A protein surface that mixes aromatic rings with histidines and other polar groups sets a binder two tasks at once: covering the nonpolar patches and finding partners for the polar atoms that lose their water. The damage-inducible protein DinB from Terriglobia, or possibly one domain of it, presented such a surface to a helical minibinder of 78 residues. All structures and binding changes described here came from computation, and none was checked by measurement.

Target sequence: MNPAEAKGIANMWIEGIEREYETTKKVVAAIPESQLDFKLGDKGRTMRELAWHLVASEAWFADGIIKGDFSHAEAAAPAGGVSAMTAFYNNELPGKIAKVKQLSGDDLSKIINFFGVMQVPNVMLLGFWNNHSIHHRGQLSTYLRAVNAHVPSIYGGSADEPFQMPAGA

Starting binder: MHRQLTKSVVEALEDAIELLEENGEDTSEAEEILEEAKEIYENELDDQELLAKLYRRFFAFMSEFEGFNFYFYMIDAI

Co-folded model of the target and the binder:
């Protein structure tokens, strides 16, 4: 993959990441504080663990792509609940996305030894970031439904936020 | 991130062993990898080369099963 191709691919994924960021904010903010210990089954993550993993993993991917190195740890969960997790997401992600946008094609075409098992161009990890976030956000939306919380619309409405026709249609 | 992946490895191997036992198949390799994964997870070991060695062994074992996919596994695991 040449640097110009890497930059073109990066622009596509970054546009998606920015769009998904706004939706992820809504879903995390919808978590009832009283439900943070809820689990689906004995082996599942708690609501708290799932929500924190969702937002912390995005920061982890961003930092790794910026550095070209994924040896760092995921950020530790903050004290507090939903407001602490949303504050982290709101305060940290926009600056990291801005840094990702500034990466050169050379930075983006660098080969990463991902978890020591797979050699991938750094730019492809933008795709992994986005798909990983969408997957876990889907899990989180299911948790919200399971506890009878408000489920925000993601792509085309939800039972609580139905799709609306544009005004003047 | 290694904590989430190592936990997933432990759980996947526990499930694989149960299935192999139900089918009367040899579980010895899965059990060996499981013991290493449990030691790493339970003791919170974070040596990068130790972790990479575990993951290479695990994925090599799992790749012998038809339909296993690294990308899809990782999406859920981490």

In the starting model, the binder's Met1, His2, Leu5, Tyr55, Met74 and Ile78 gathered around Phe115, in a target loop. The binder's fourth helix also reached the target's strand residues Val117 and Met118 and the helical stretch from Phe128 to Gln139.

The variant M1G/A77G had a strongly negative predicted effect and could not be placed reliably on the target. The binder's Met1 had rested against the target's His53, Ser57, Trp60 and Phe115, whereas Ala77 only grazed the target's Arg45. Removing methionine's side chain was the likelier cause, although glycine at 77 could also have loosened the fourth helix.

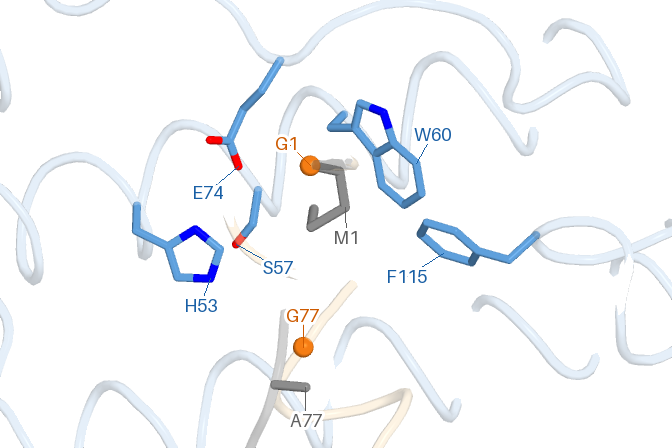
M1G/A77G overlaid on the earlier pose, with old side chains gray, new ones orange, and the target's His53, Ser57, Trp60, Glu74 and Phe115 blue. Throughout, dashed lines are the polar contacts of just the one model drawn; a bond that most other predictions lack is treated as absent in the text.

Y71E was favored by the calculation and became the best design so far. The binder's tyrosine had lain against the target's Phe128 and hydrogen-bonded to Asn131; glutamate merely brushed Phe128. Elsewhere, the binder's Ala52 gained contact with the target's Gly116, but several other contacts disappeared. The contacts did not explain the gain, though the ring was evidently dispensable.

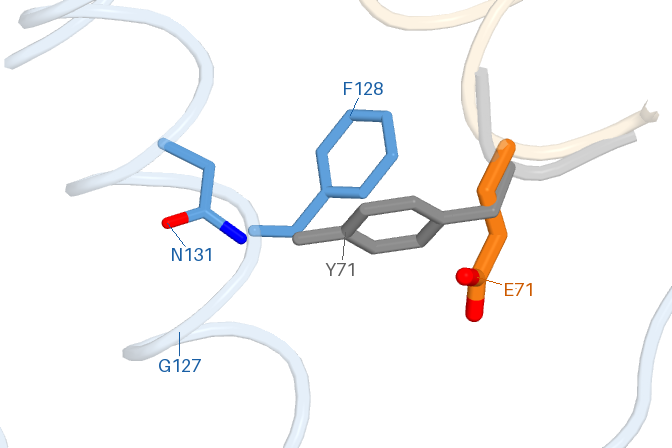
Y71E beside the target's Gly127, Phe128 and Asn131.

With L5I/R56G, predicted affinity decreased sharply, and no dependable pose emerged. The binder's Leu5 had leaned on the target's Phe115, while Arg56 touched Val117 and hydrogen-bonded to the Gly116 backbone. Glycine could supply neither interaction, and both it and the β-branched isoleucine suit a helix less well than the residues they replaced. Either swap could have been responsible.

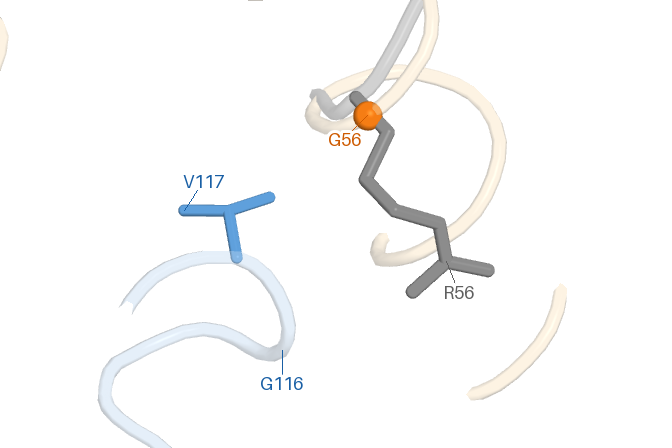
R56G beside the target's Gly116 and Val117.

M1Y was expected to be a weaker binder than the best design so far. Tyrosine kept most of methionine's partners and hydrogen-bonded to the target's Glu74, but lost Ser57. The binder's Gln4 also gave up hydrogen bonds to the target's His53 and Glu74, and its Tyr55 shifted from the target's Phe115 to Val117. A rigid ring apparently fitted here less well than a flexible chain.

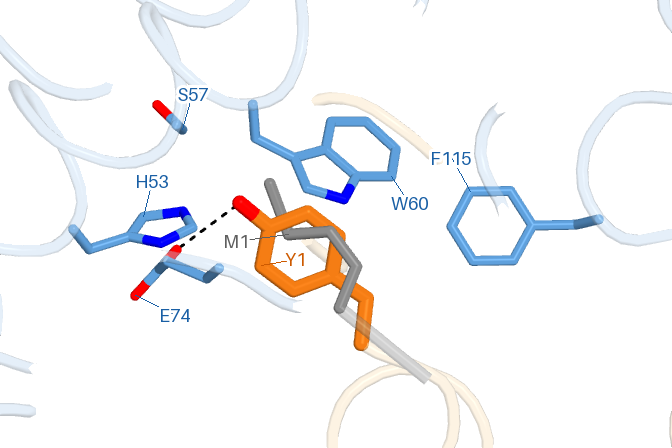
M1Y among the target's His53, Ser57, Trp60, Glu74 and Phe115.

The calculation strongly disfavored H2M/M74E, leaving its binding position uncertain. The binder's His2 had contacted the target's Phe115, and its Met74 both Phe115 and Phe128. Burying a carboxylate between aromatic rings costs hydration with little in return, which made M74E the main suspect, although it was not tested alone.

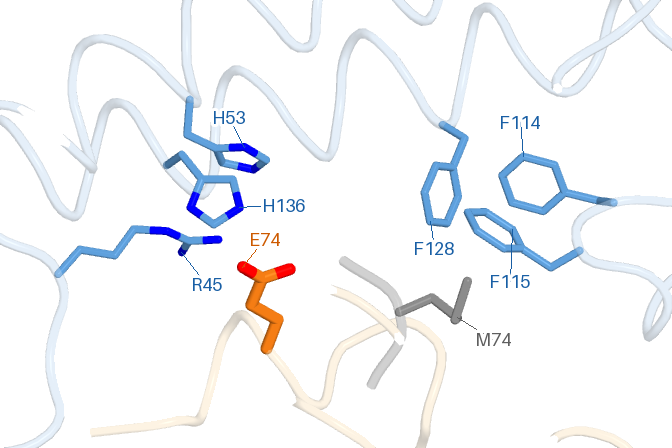
M74E overlaid on the earlier pose, near the target's Phe114, Phe115 and Phe128.

Predicted affinity increased with E11N/F70M, which became the best design so far. Binder position 11 made no lasting target contact before or after. Met70 retained phenylalanine's partners, the target's Val117 and Met118, while the binder's Met74 traded the target's Phe128 for Phe114 and Val117. The more pliable side chain may have let the helix settle against the strands, but a contribution from Asn11 could not be excluded.

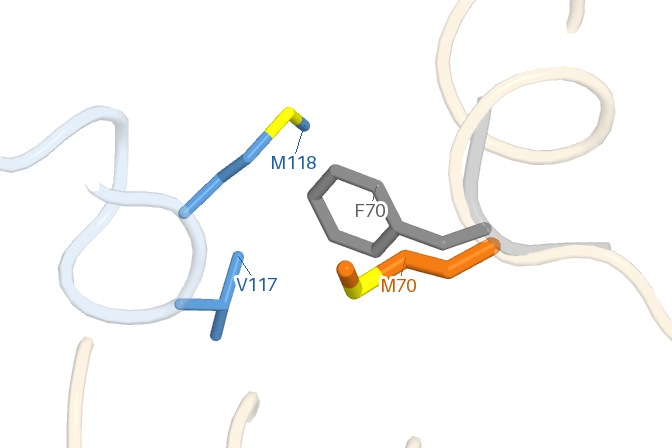
F70M beside the target's Val117 and Met118.

Y55F/I75S had a large negative predicted effect and yielded no trustworthy complex. Phenylalanine preserved the ring with which the binder's Tyr55 had met the target's Phe115, dropping only the hydroxyl. The change at binder position 75 was more drastic: small, polar serine probably could not replace isoleucine against the target's Phe128, Asn131 and His135.

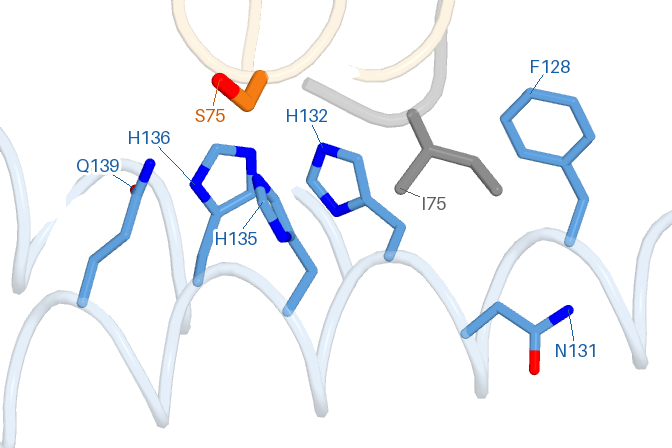
I75S overlaid on the earlier pose, near the target's Phe128, Asn131, His132 and His135.

Q48T/E71I was expected to be a much weaker binder. Threonine lost the contact that the binder's Gln48 had made with the target's Ser71. Isoleucine at binder position 71 engaged the target's Met118 in place of glutamate's light touch on Phe128. A new hydrophobic contact was therefore no guarantee of improvement, though the two swaps could not be weighed separately.

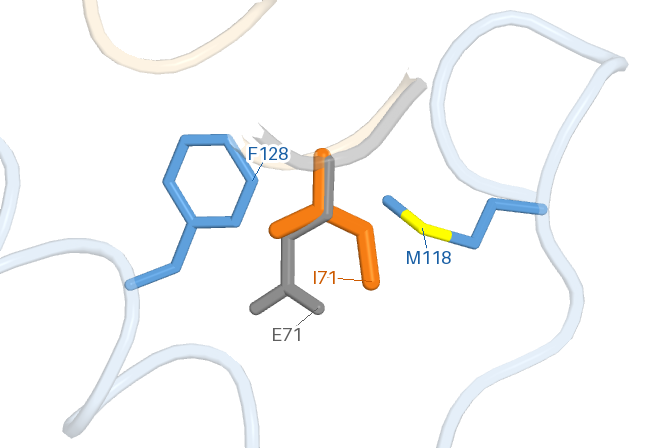
E71I beside the target's Met118 and Phe128.

R56A/D76K was disfavored by the calculation. Alanine lost the hydrogen bond from the binder's Arg56 to the target's Gly116 backbone. The binder's Asp76 had hydrogen-bonded to the target's His135 and Gln139, whereas lysine, longer and unable to accept such bonds through its charged tip, only skimmed His135. The binder's Ile75 also lost its backbone bond to the target's His136. Both swaps thus removed plausible polar anchors.

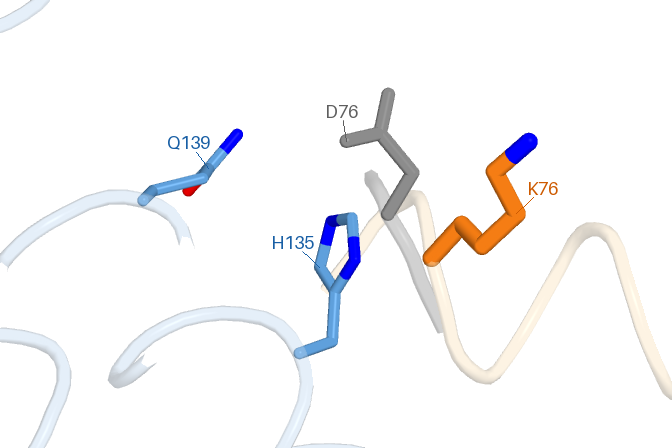
D76K beside the target's His135 and Gln139.

The predicted effect of Q4N/Q48K was positive, making it the best design so far. The binder's Gln4 had by then been hydrogen-bonding to the target's Arg45 and resting on His53; the shorter asparagine only approached these residues and Glu74. The binder's Lys48 kept the contact with the target's Ser71, and its Glu71 settled against the target's Phe128. These changes offered no clear explanation for the gain.

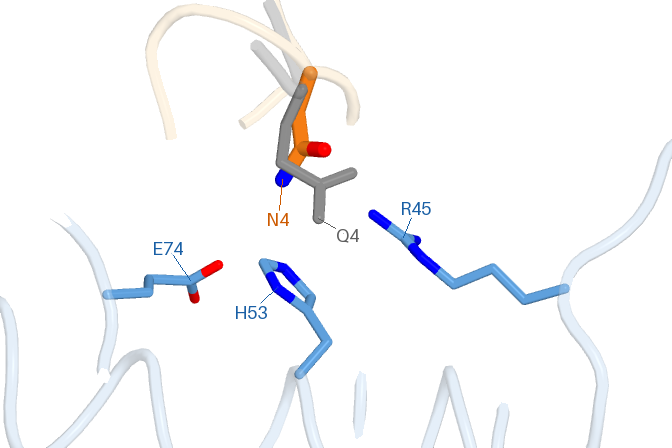
Q4N near the target's Arg45, His53 and Glu74.

K38R/E42D left predicted affinity essentially unchanged and was not carried forward. Both swaps preserved charge in the binder's second helix, and neither the old nor the new residues made steady contact with the target.

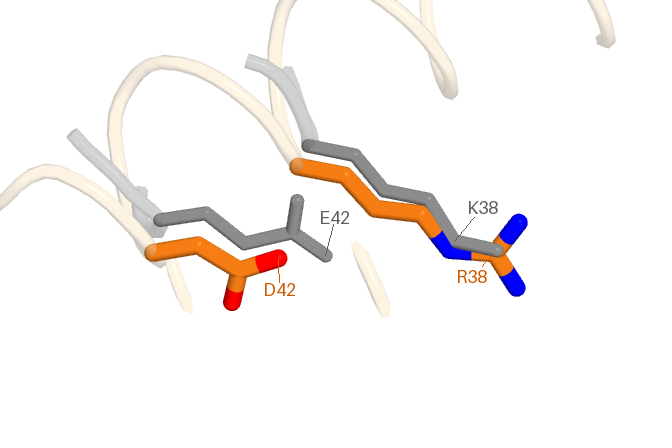
K38R/E42D, with no target residue near enough to be drawn.

Predicted affinity decreased with R56K/M70L. Lysine kept the charge of the binder's Arg56 but not its hydrogen bond to the target's Gly116. Leucine at binder position 70 retained the target's Met118 but lost Val117, as did the binder's Met74. Although both swaps were conservative, the results suggested that reach and shape mattered beyond charge or hydrophobicity.

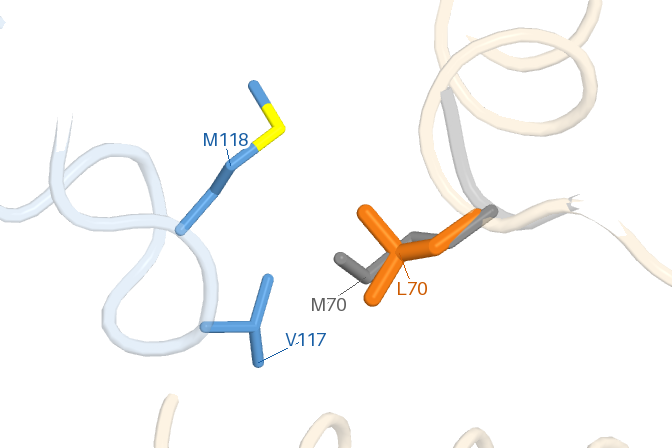
M70L beside the target's Val117 and Met118.

N4D was neutral in the calculation, so the binder kept Asn4. Aspartate turned a glancing contact with the target's Arg45 into a salt bridge, but also brought its negative charge close to the target's Glu74. Attraction and repulsion may have canceled.

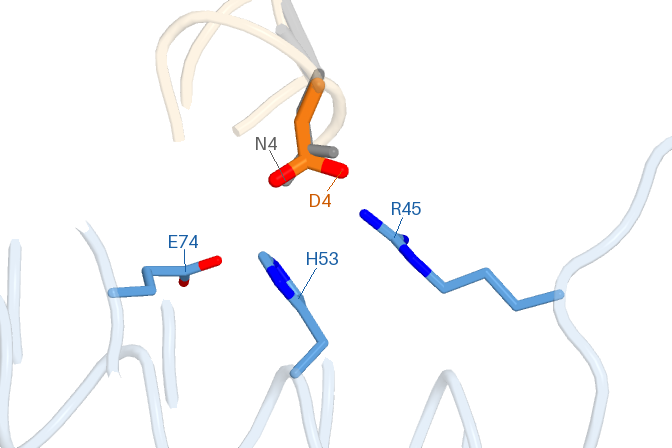
N4D near the target's Arg45, His53 and Glu74.

L5N/I78Y was strongly disfavored, and the calculation found no convincing way to seat it. The binder's Ile78 had nestled against the target's Phe114, Phe115 and Phe128, with its backbone hydrogen-bonded to His53. Tyrosine may have been too bulky for that space, while asparagine at binder position 5 put a polar amide where leucine had covered the target's Phe115.

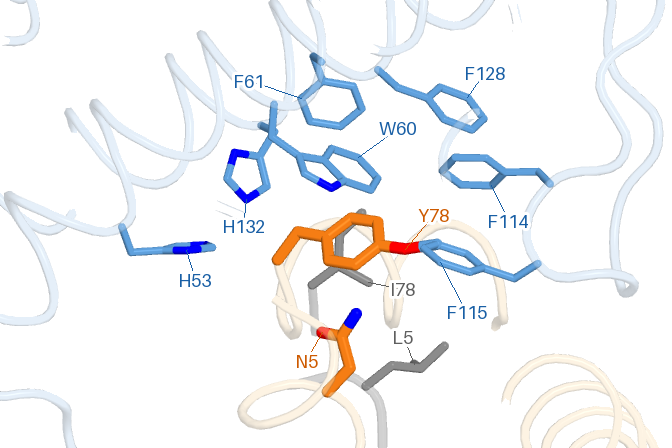
L5N/I78Y near the target's His53, Phe114, Phe115 and Phe128.

For A52P/I75A, predicted affinity decreased greatly. Proline made firmer contact with the target's Gly116 than the binder's Ala52 had, but risked distorting the third helix. Ala75 lost all of isoleucine's contacts with the target's Phe128, Asn131 and His135, and the binder's Glu71 and Ile78 also left that phenylalanine. Together with the serine variant, this suggested that position 75 needed nonpolar bulk.

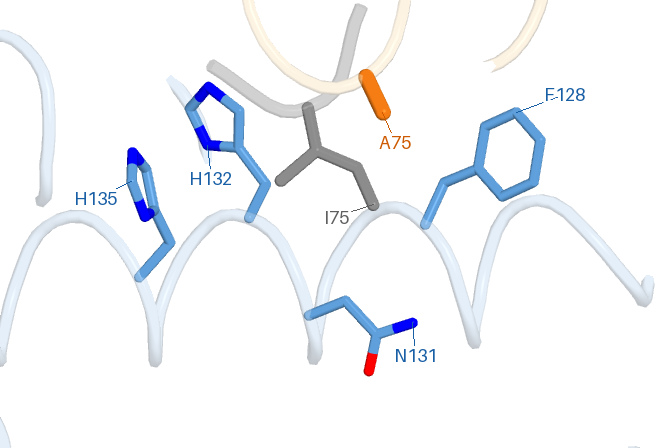
I75A near the target's Phe128, Asn131, His132 and His135.

E71I/I78H was expected to be a far weaker binder and had no well-defined pose. Isoleucine again displaced the binder's Glu71, now lying against the target's Phe128, and histidine put a polar ring where the binder's Ile78 had met the target's cluster of phenylalanines. Each position had already featured in a poorly scoring pair, so either could have contributed.

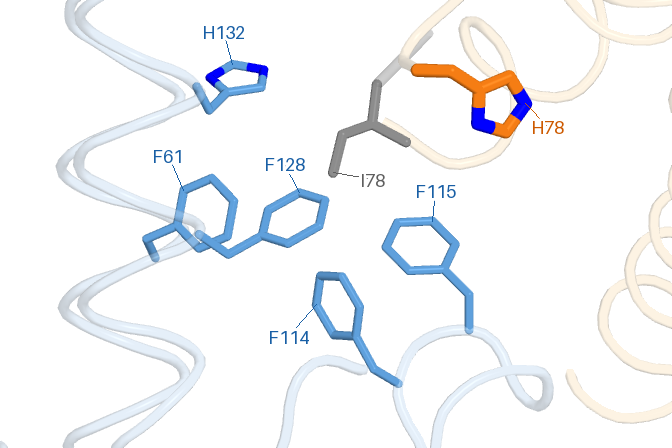
I78H overlaid on the earlier pose, near the target's Phe114, Phe115 and Phe128.

The best design overall combined Y71E, E11N/F70M and Q4N/Q48K. It had a confidently modelled interface and was expected to be a much stronger binder than the starting design.

Final binder: MHRNLTKSVVNALEDAIELLEENGEDTSEAEEILEEAKEIYENELDDKELLAKLYRRFFAFMSEFEGFNMEFYMIDAI

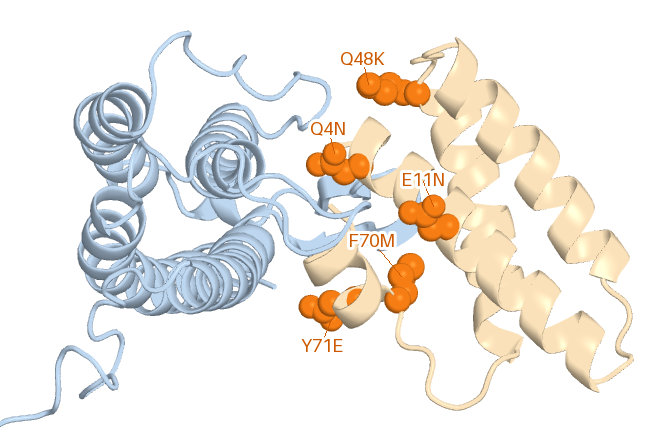
The final complex, with the target pale blue, the binder pale orange and the side chains changed from the start as orange spheres.

The predictions favored a well-fitted nonpolar core on the target's Phe114, Phe115 and Phe128, supplied by the binder's Leu5, Met74, Ile75 and Ile78 alongside His2 and Tyr55. They also favored flexible methionines at binder position 1, against the target's His53 and Trp60, and position 70, against its Val117 and Met118. Around this core, the preferred binder residues were Arg56 for the target's Gly116 backbone, Asp76 for its His135 and Gln139, and glutamate rather than tyrosine at 71. Binder position 4 accepted asparagine or aspartate about equally.

Since most swaps came in pairs, these preferences remained largely inferences. On that evidence, the predictions argued against shrinking the core side chains, placing polar or charged groups among the target's phenylalanines, substituting rings at binder positions 1 or 78, and giving up the hydrogen bonds made by binder positions 56 and 76.